# Designing a minibinder against an ATP-dependent DNA ligase

The target is the ATP-dependent DNA ligase from *Kibdelosporangium phytohabitans*.

Target sequence: MVHSGSVDRPAFVLHDHRKPRPHFDLRLEEDGVLRSWAVPRGMPEQGENRLAVPVPDHDLDHLTYEDADKSIADIGWWEEHDRTERRMLFTLHGRQGAVRYALIHTGPDWLLRRTRQQP

Starting binder sequence: SAEERLLRIAINLADVYKDGAAKGRGLSQEELQELKEDFLKFIKDEFAYMSTDPDAEKQLEDLLAKTRAIFAELFAFNKRMRKLNKALGLQ

Structure prediction before any mutation:
């Protein structure tokens, strides 16, 4: 019943991860996997930029994964609004509501921005 | 080093937005000013987080000066692209 490629409401999870040092992992379901970035200082507040470091993809089973060093800080679904080769504008629909971000491919280190314009 | 890492991000960020401006997707002057201000704050915050060097204040001041120069070039490029796109009927 599933077409390859797209899901109507792709999932996201934000993991609070303690190893090797405390950080957050943002994981976005796309193309059957969880595309993932470490966000060492946590998700940005309005107008902020945060360093985002790409890490290996995870299987979808990781959406609900927890252990002694990793817990779910937020979970829900996300939607893309715009995408170029090096920038994606998207909204996370989490436990506390919708928040819009830009993820910008600035090299080995990426930039995660909470945009000043919000839905 | 912290300085080199953050300067590379600044250069690459500017490249992303130059590419957008060349394709008719340039930011307004106000949006670009907001991006600059927010990014300079990012630089300060990340440098403080990453650096343990006793000369940190001088290194940060140099990094901020270089970052401001990168944005000045981006502002000029963005203005030039908006003018060119308007003349060509692409705006």
């Amino acid at each position: 019943m599933v077409h390859s490629g797209s899901v109507d409401r792709p999932a996201f999870v934000l993991h609070d991860h303690r190893k090797p040092r405390p950080h957050f992992d943002l994981r976005l379901e796309e193309d059957g996997v969880l595309r993932s970035w470490a966000v060492p200082r946590g998700m940005p507040e309005q107008g902020e930029n945060r360093l985002a470091v790409p890490v290996p993809d995870h299987d979808l089973d990781h959406l609900t994964y927890e252990d002694a060093d990793k817990s779910i800080a937020d979970i829900g679904w996300w939607e893309e609004h715009d995408r170029t080769e090096r920038r994606m504008l998207f909204t996370l629909h989490g436990r506390q509501g919708a928040v819009r971000y830009a993820l910008i491919h600035t090299g080995p280190d990426w930039l995660l921005r909470r945009t000043r314009q919000q839905p | 080093s912290a300085e080199e890492r953050l300067l590379r991000i600044a250069i690459n960020l500017a490249d992303v937005y130059k590419d957008g401006a060349a394709k008719g997707r340039g930011l307004s002057q106000e949006e670009l000013q907001e991006l600059k201000e927010d990014f300079l704050k990012f630089i300060k915050d990340e440098f403080a987080y990453m650096s343990t060097d006793p000369d940190a204040e001088k290194q940060l001041e140099d990094l901020l000066a270089k970052t401001r120069a990168i944005f000045a070039e981006l502002f000029a490029f963005n203005k030039r692209m908006r003018k060119l796109n308007k003349a060509l009927g692409l705006q």

All structures and binding effects here are computed predictions, which only experiments could confirm.

## Round 1: Position 39

Problem: Binder F39, on helix 2, rests against target L111. What does changing F to W at position 39 do?

Solution: The change is predicted to diminish binding, so the starting design remains the incumbent, the best so far. W39 still meets target L111, as binder I9 now does, but binder D38 loses its backbone hydrogen bond to target N49. The larger ring may nudge helix 2 out of place.

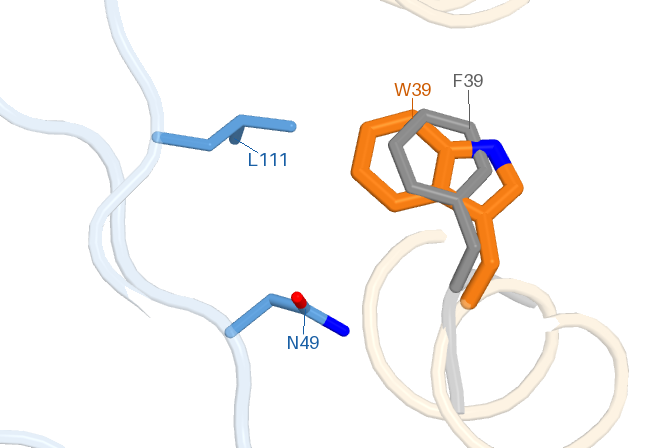
F to W at position 39, with the old side chain in gray, the new one in orange, and target N49 and L111 in blue. The close-ups each come from a single predicted structure, whose polar contacts are dashed; only those that persist from model to model count as bonds in the text.

## Round 2: Position 17

Problem: On helix 1, binder Y17 lies against target R87. What follows from Y to F at position 17?

Solution: Predicted binding is essentially unchanged, and the incumbent stays. F17 only grazes target R87 and I104, which suggests that the tyrosine hydroxyl contributes little.

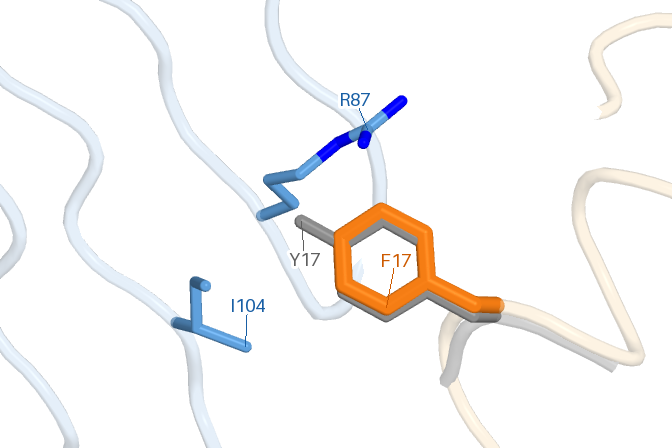
Y to F at position 17, beside target R87 and I104.

## Round 3: Positions 17, 34, 38 and 42

Problem: Binder Y17 touches target R87, and binder E34 touches target R116. Binder D38 forms salt bridges with target R113 and R116, while binder F42 nestles among target N49, R50, L51 and L111. What happens with Y to T at position 17, E to N at 34, D to H at 38 and F to H at 42?

Solution: Together they are predicted to diminish binding greatly and are dropped. The variant cannot be placed reliably on the target. Losing both acids and the hydrophobic ring on helix 2 is a plausible cause, though no change is isolated.

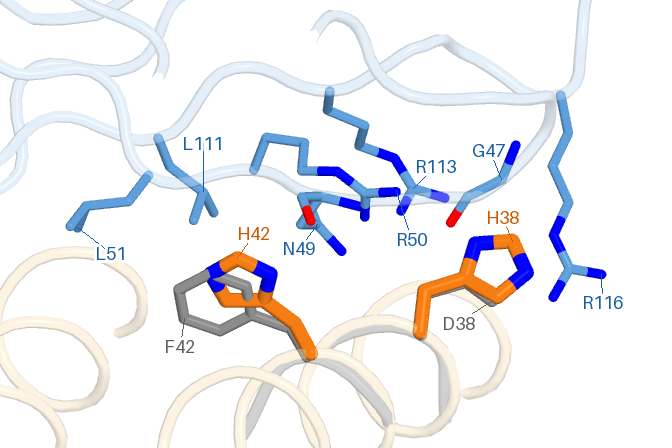
D to H at position 38 and F to H at 42, overlaid on the earlier pose near target N49, L51, L111, R113 and R116.

## Round 4: Position 12

Problem: Binder N12, on helix 1, touches target T106 and hydrogen-bonds to its backbone. How does N to D at position 12 fare?

Solution: Binding is predicted to hold steady, and N12 stays. D12 keeps the contact but loses the hydrogen bond, as expected when an amide donor becomes a carboxylate. Either that bond matters little, or a new contact between binder I9 and target L111 compensates.

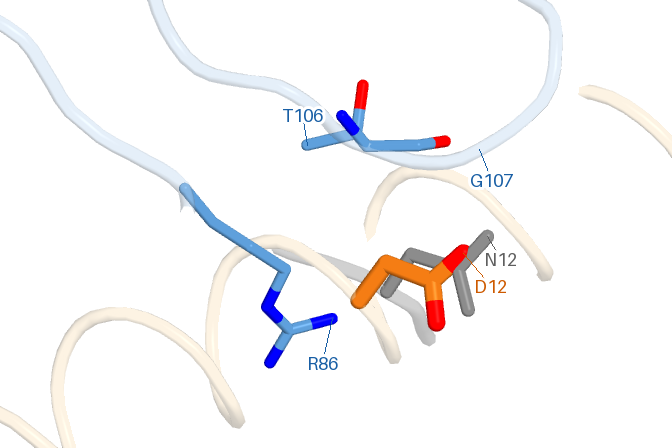
N to D at position 12, with target R86, T106 and G107.

## Round 5: Position 39

Problem: The ring of binder F39 sits on target L111. What about F to L at position 39?

Solution: This leaves predicted binding about level, so F39 is retained. L39 only brushes target N49 and L111. Taken with round 1, this suggests that the position tolerates a somewhat smaller side chain more readily than a larger one.

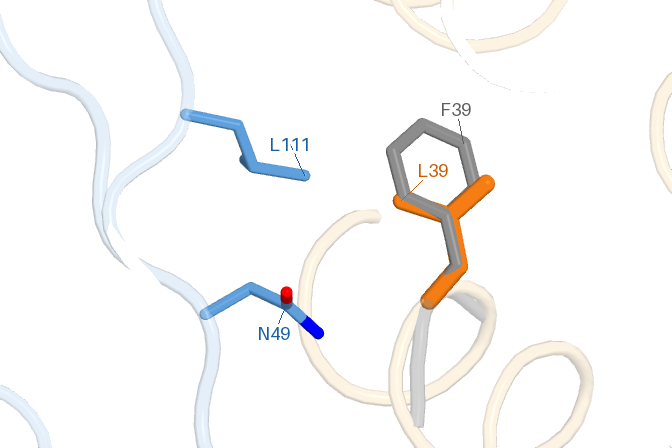
F to L at position 39, near target N49 and L111.

## Round 6: Positions 9, 13, 16 and 34

Problem: Binder I9 touches target D109, binder L13 covers target I104, T106 and L111, and binder V16 meets target R86 and I104. Binder E34 reaches target R116. What comes of I to V at position 9, L to E at 13, V to K at 16 and E to D at 34?

Solution: The set is predicted to diminish binding and is discarded. Binder V9 and E13 touch only target L111, binder K16 keeps only target I104, and binder D34 loses steady contact. Placing charges on a hydrophobic patch probably outweighs new hydrogen bonds from binder E46 and Y49 to the target backbone.

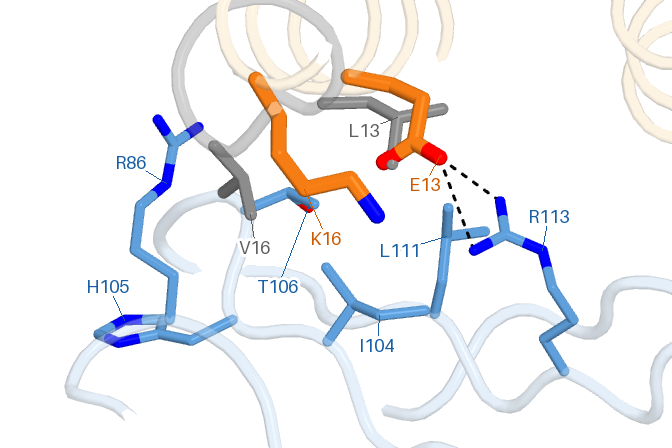
L to E at position 13 and V to K at 16, facing target R86, I104, T106 and L111.

## Round 7: Positions 15, 16, 25 and 46

Problem: The backbone of binder D15 hydrogen-bonds to target R86, and binder V16 touches target R86 and I104. The binder's loop residue R25 pairs with target D82, and binder E46 with target R41. What results from D to Y at position 15, V to D at 16, R to N at 25 and E to W at 46?

Solution: The incumbent stands, as these changes are predicted to diminish binding sharply. That hydrogen bond and both salt bridges disappear. Binder D16 gains a bridge to target R87 but leaves I104, while binder W46 lies across target P40, R41 and L51. The gains apparently fail to cover the losses.

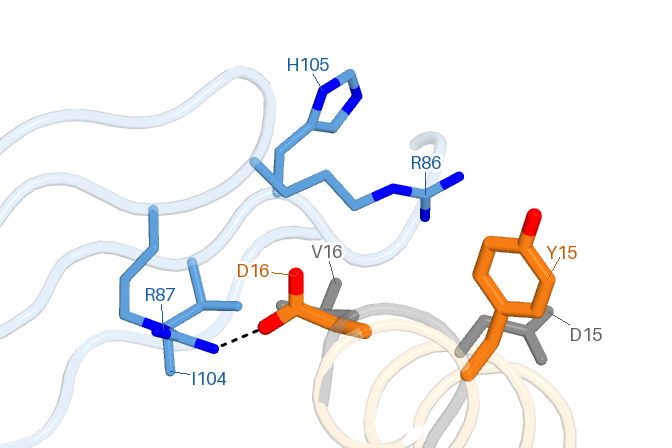
V to D at position 16 and D to Y at 15, with target R86, R87 and I104.

## Round 8: Position 35

Problem: Binder L35, on helix 2, leans on target R113. What is the effect of L to Q at position 35?

Solution: It is predicted to boost binding, and the variant becomes the incumbent. Q35 still leans on target R113, and binder R5 adds close contact with target D109. The contacts offer little explanation, but a polar amide may suit a charged neighbor better than leucine does.

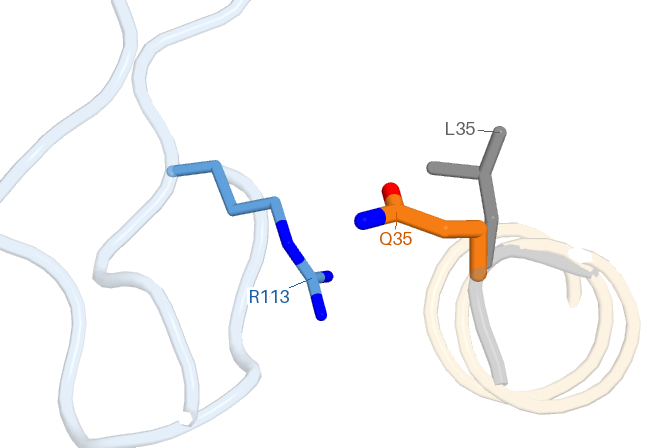
L to Q at position 35, beside target R113.

## Round 9: Positions 13, 16, 42 and 49

Problem: Binder L13, V16 and F42 together cover target L51, I104 and L111, while binder Y49 touches target R41. How does the design respond to L to K at position 13, V to I at 16, F to L at 42 and Y to L at 49?

Solution: The combination is predicted to diminish binding severely and is set aside. No dependable bound arrangement emerges. A charge at binder position 13 and the loss of aromatic surface may both disrupt packing.

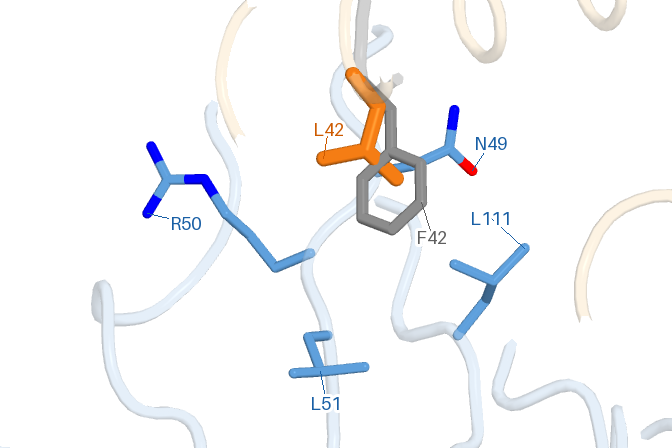
F to L at position 42, superimposed on the earlier pose among target N49, R50, L51 and L111.

## Round 10: Positions 8, 12, 41 and 46

Problem: Binder R8 and K41 skim target T106 and E48, respectively. Binder N12 hydrogen-bonds with target R86 and T106, and binder E46 pairs with target R41. What do R to Q at position 8, N to K at 12, K to E at 41 and E to Y at 46 do?

Solution: They are predicted to diminish binding greatly, and none is kept. The complex is too uncertain for contacts to be read. Removing the acid facing target R41, or adding lysine near target R86, could contribute.

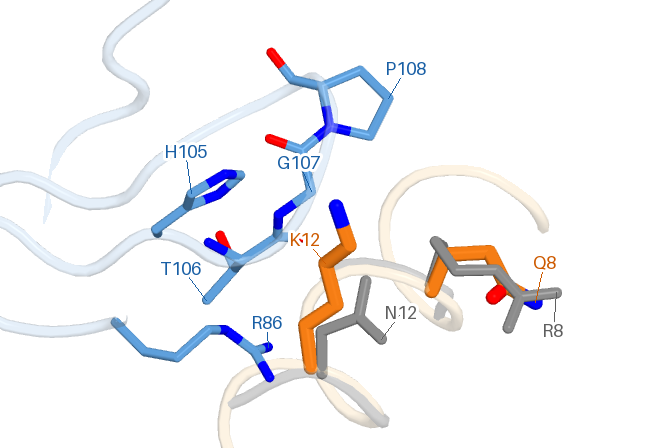
N to K at position 12 and R to Q at 8, placed on the earlier pose near target R86 and T106.

## Round 11: Positions 8, 9, 35 and 50

Problem: Binder I9 contacts target D109 and L111, and binder Q35 contacts target R113. Binder R8 and M50 lightly brush target T106 and L51, respectively. What about R to H at position 8, I to Y at 9, Q to Y at 35 and M to L at 50?

Solution: This set is predicted to diminish binding steeply, leaving the incumbent in place. Binder H8 and L50 make no lasting contact, binder Y9 shifts to target L51 and T106, and binder Y35 adds a hydrogen bond to target N49. The contacts do not explain so large a drop, though the tyrosines may crowd the interface.

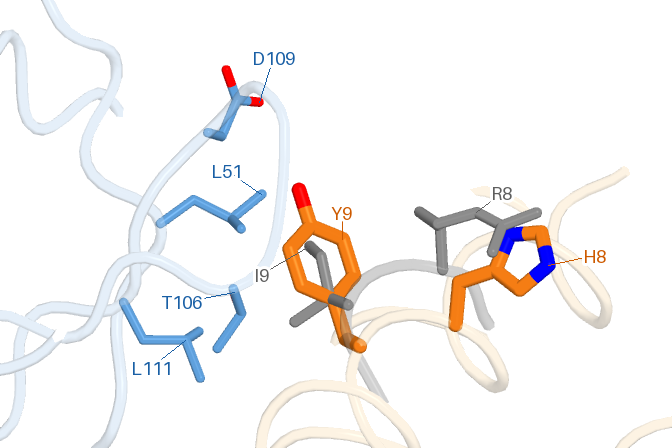
I to Y at position 9 and R to H at 8, with target L51, T106, D109 and L111.

## Round 12: Positions 9, 20, 25 and 73

Problem: Binder I9 touches target D109 and L111, and binder R25 pairs with target D82. Binder G20 on helix 1 and E73 on helix 3 have no stable target partner. What follows from I to V at position 9, G to E at 20, R to D at 25 and E to D at 73?

Solution: The group is predicted to boost binding, and all four changes enter the incumbent. Binder E20 forms a salt bridge with target R87, and binder V9 settles on target T106. Binder E46 and Y49 gain contact with target L51 and P40, respectively, while the bridge to target D82 is lost. The new charge pair is a plausible contributor, but it is not tested alone.

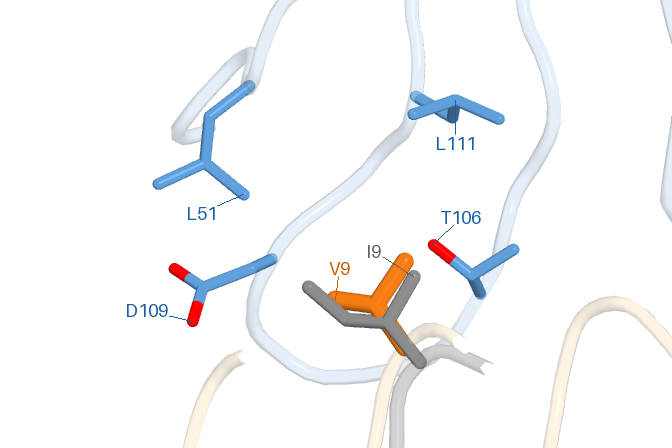
I to V at position 9, near target L51, T106, D109 and L111.

## Round 13: Positions 16, 17, 39 and 42

Problem: Binder V16 meets target R86 and I104, and binder Y17 now just grazes target R87. Binder F39 and F42 share target L111, with F42 also spanning target N49 to L51. How do V to L at position 16, Y to F at 17, F to A at 39 and F to Y at 42 fare?

Solution: They are predicted to diminish binding and are not adopted. Binder Y42 keeps the old ring's partners, but binder L16 leaves target I104, and binder A39 and L13 both leave target L111. Binder E34 also loses a salt bridge to target R116. Thinner hydrophobic coverage is a likely cause.

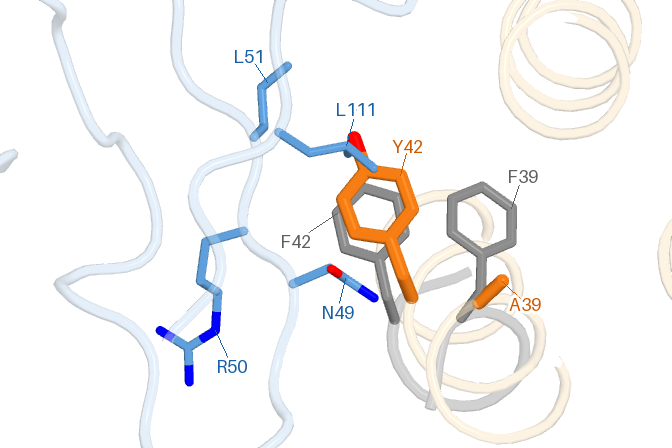
F to Y at position 42 and F to A at 39, against target N49, R50, L51 and L111.

## Round 14: Position 16

Problem: With binder V16 resting on target R86 and I104, what does V to I at position 16 do alone?

Solution: Predicted binding hardly moves, and valine stays. Binder I16 keeps target R86 but loses I104, while binder M50 picks up target L51. A similar branched side chain seems acceptable, which points toward the other changes in round 9.

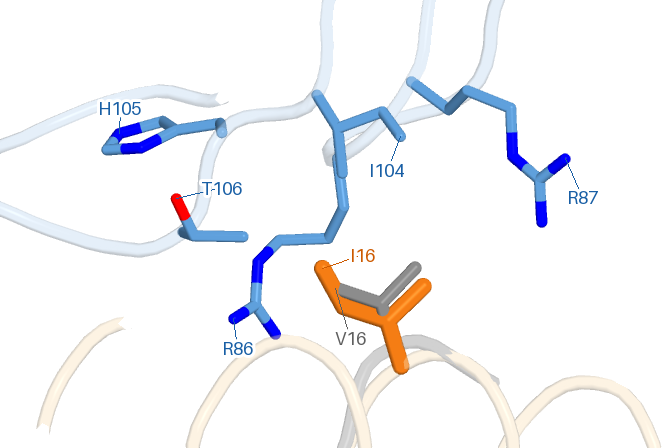
V to I at position 16, beside target R86, R87 and I104.

## Round 15: Positions 8, 34, 38 and 46

Problem: Binder R8 skims target T106 and P108. Salt bridges link binder E34 to target R116, binder D38 to target R113 and R116, and binder E46 to target R41. What happens with R to H at position 8, E to K at 34, D to E at 38 and E to P at 46?

Solution: These are predicted to diminish binding drastically, so the incumbent remains. With no trustworthy pose, the reasons are tentative: lysine could repel target R116, and proline both removes an acid and may distort helix 2.

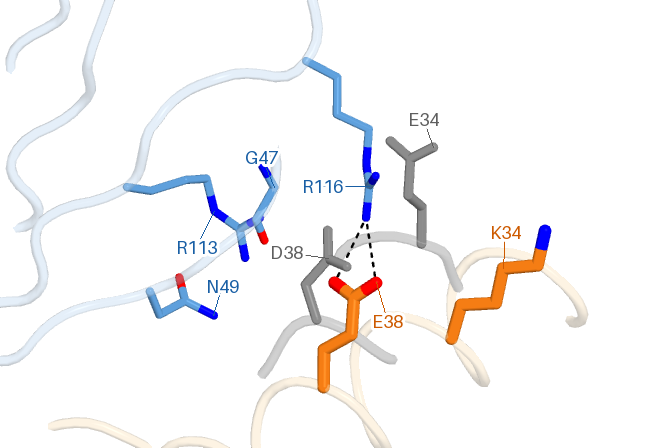
D to E at position 38 and E to K at 34, with target G47, N49, R113 and R116.

## Round 16: Positions 5, 12, 13 and 38

Problem: Binder R5 pairs with target D109, and binder N12 hydrogen-bonds to target T106. Binder L13 covers target I104, T106 and L111, and binder D38 bridges target R113 and R116. What comes of R to F at position 5, N to Q at 12, L to V at 13 and D to K at 38?

Solution: The changes are predicted to diminish binding greatly and are rejected. Where this variant would sit is unclear. Reversing the charge that faces the target arginines is a natural suspect, though the other changes may share the blame.

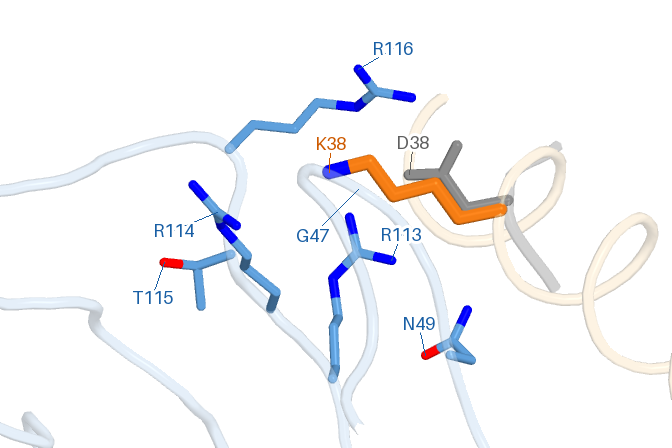
D to K at position 38, mapped onto the earlier pose near target G47, N49, R113 and R116.

## Round 17: Positions 8, 9, 20 and 42

Problem: Binder R8 brushes target T106 and P108, binder V9 touches target T106, and binder E20 pairs with target R87. Binder F42 sits among target N49, R50, L51 and L111. What about R to Q at position 8, V to L at 9, E to Q at 20 and F to W at 42?

Solution: Jointly they are predicted to diminish binding sharply, and none carries forward. Binder W42 hydrogen-bonds to the backbone of target N49 but leaves R50. Binder L9 and Q20 make only glancing contacts, and the salt bridges from binder positions 20 and 34 vanish. Lost charge pairing and extra bulk may both matter.

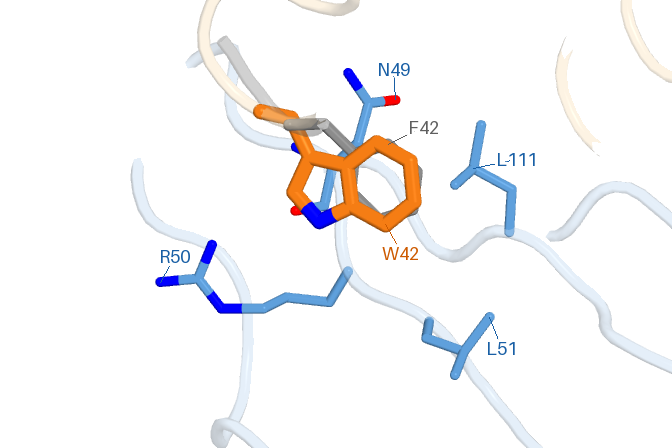
F to W at position 42, among target N49, R50, L51 and L111.

## The final design

The best design combines the changes from rounds 8 and 12. It is predicted to bind better than the start, and its interface is modelled with confidence.

Final sequence: SAEERLLRVAINLADVYKDEAAKGDGLSQEELQEQKEDFLKFIKDEFAYMSTDPDAEKQLEDLLAKTRAIFADLFAFNKRMRKLNKALGLQ

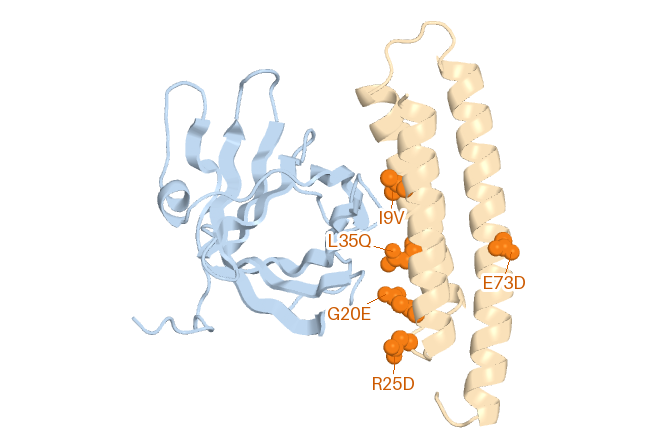
The final complex, with the target in pale blue, the binder in pale orange and side chains that differ from the start as orange spheres.

## What this target wants

The predictions favor a hydrophobic center, with binder L13, V16, F39 and F42 covering target L51, I104 and L111. Isoleucine is tolerated at binder position 16, and leucine at 39. Nearby, the binder's compact V9 and polar N12 meet target T106.

Around that center, they favor acids facing the target's arginines: binder E20 for target R87, binder E34 and D38 for target R116, D38 also for target R113, and binder E46 for target R41. Glutamine is preferred to leucine at binder position 35, and in the final model it hydrogen-bonds to target R113. Binder R5 pairs with target D109, and binder Y49 lies on target P40 and R41.

The predictions disfavor tryptophan at binder position 39. They also argue against charges at 13 or 16, tyrosines at 9 and 35, replacing F42, and removing or reversing the interface acids. Those warnings are less certain, because each comes from changes made in groups.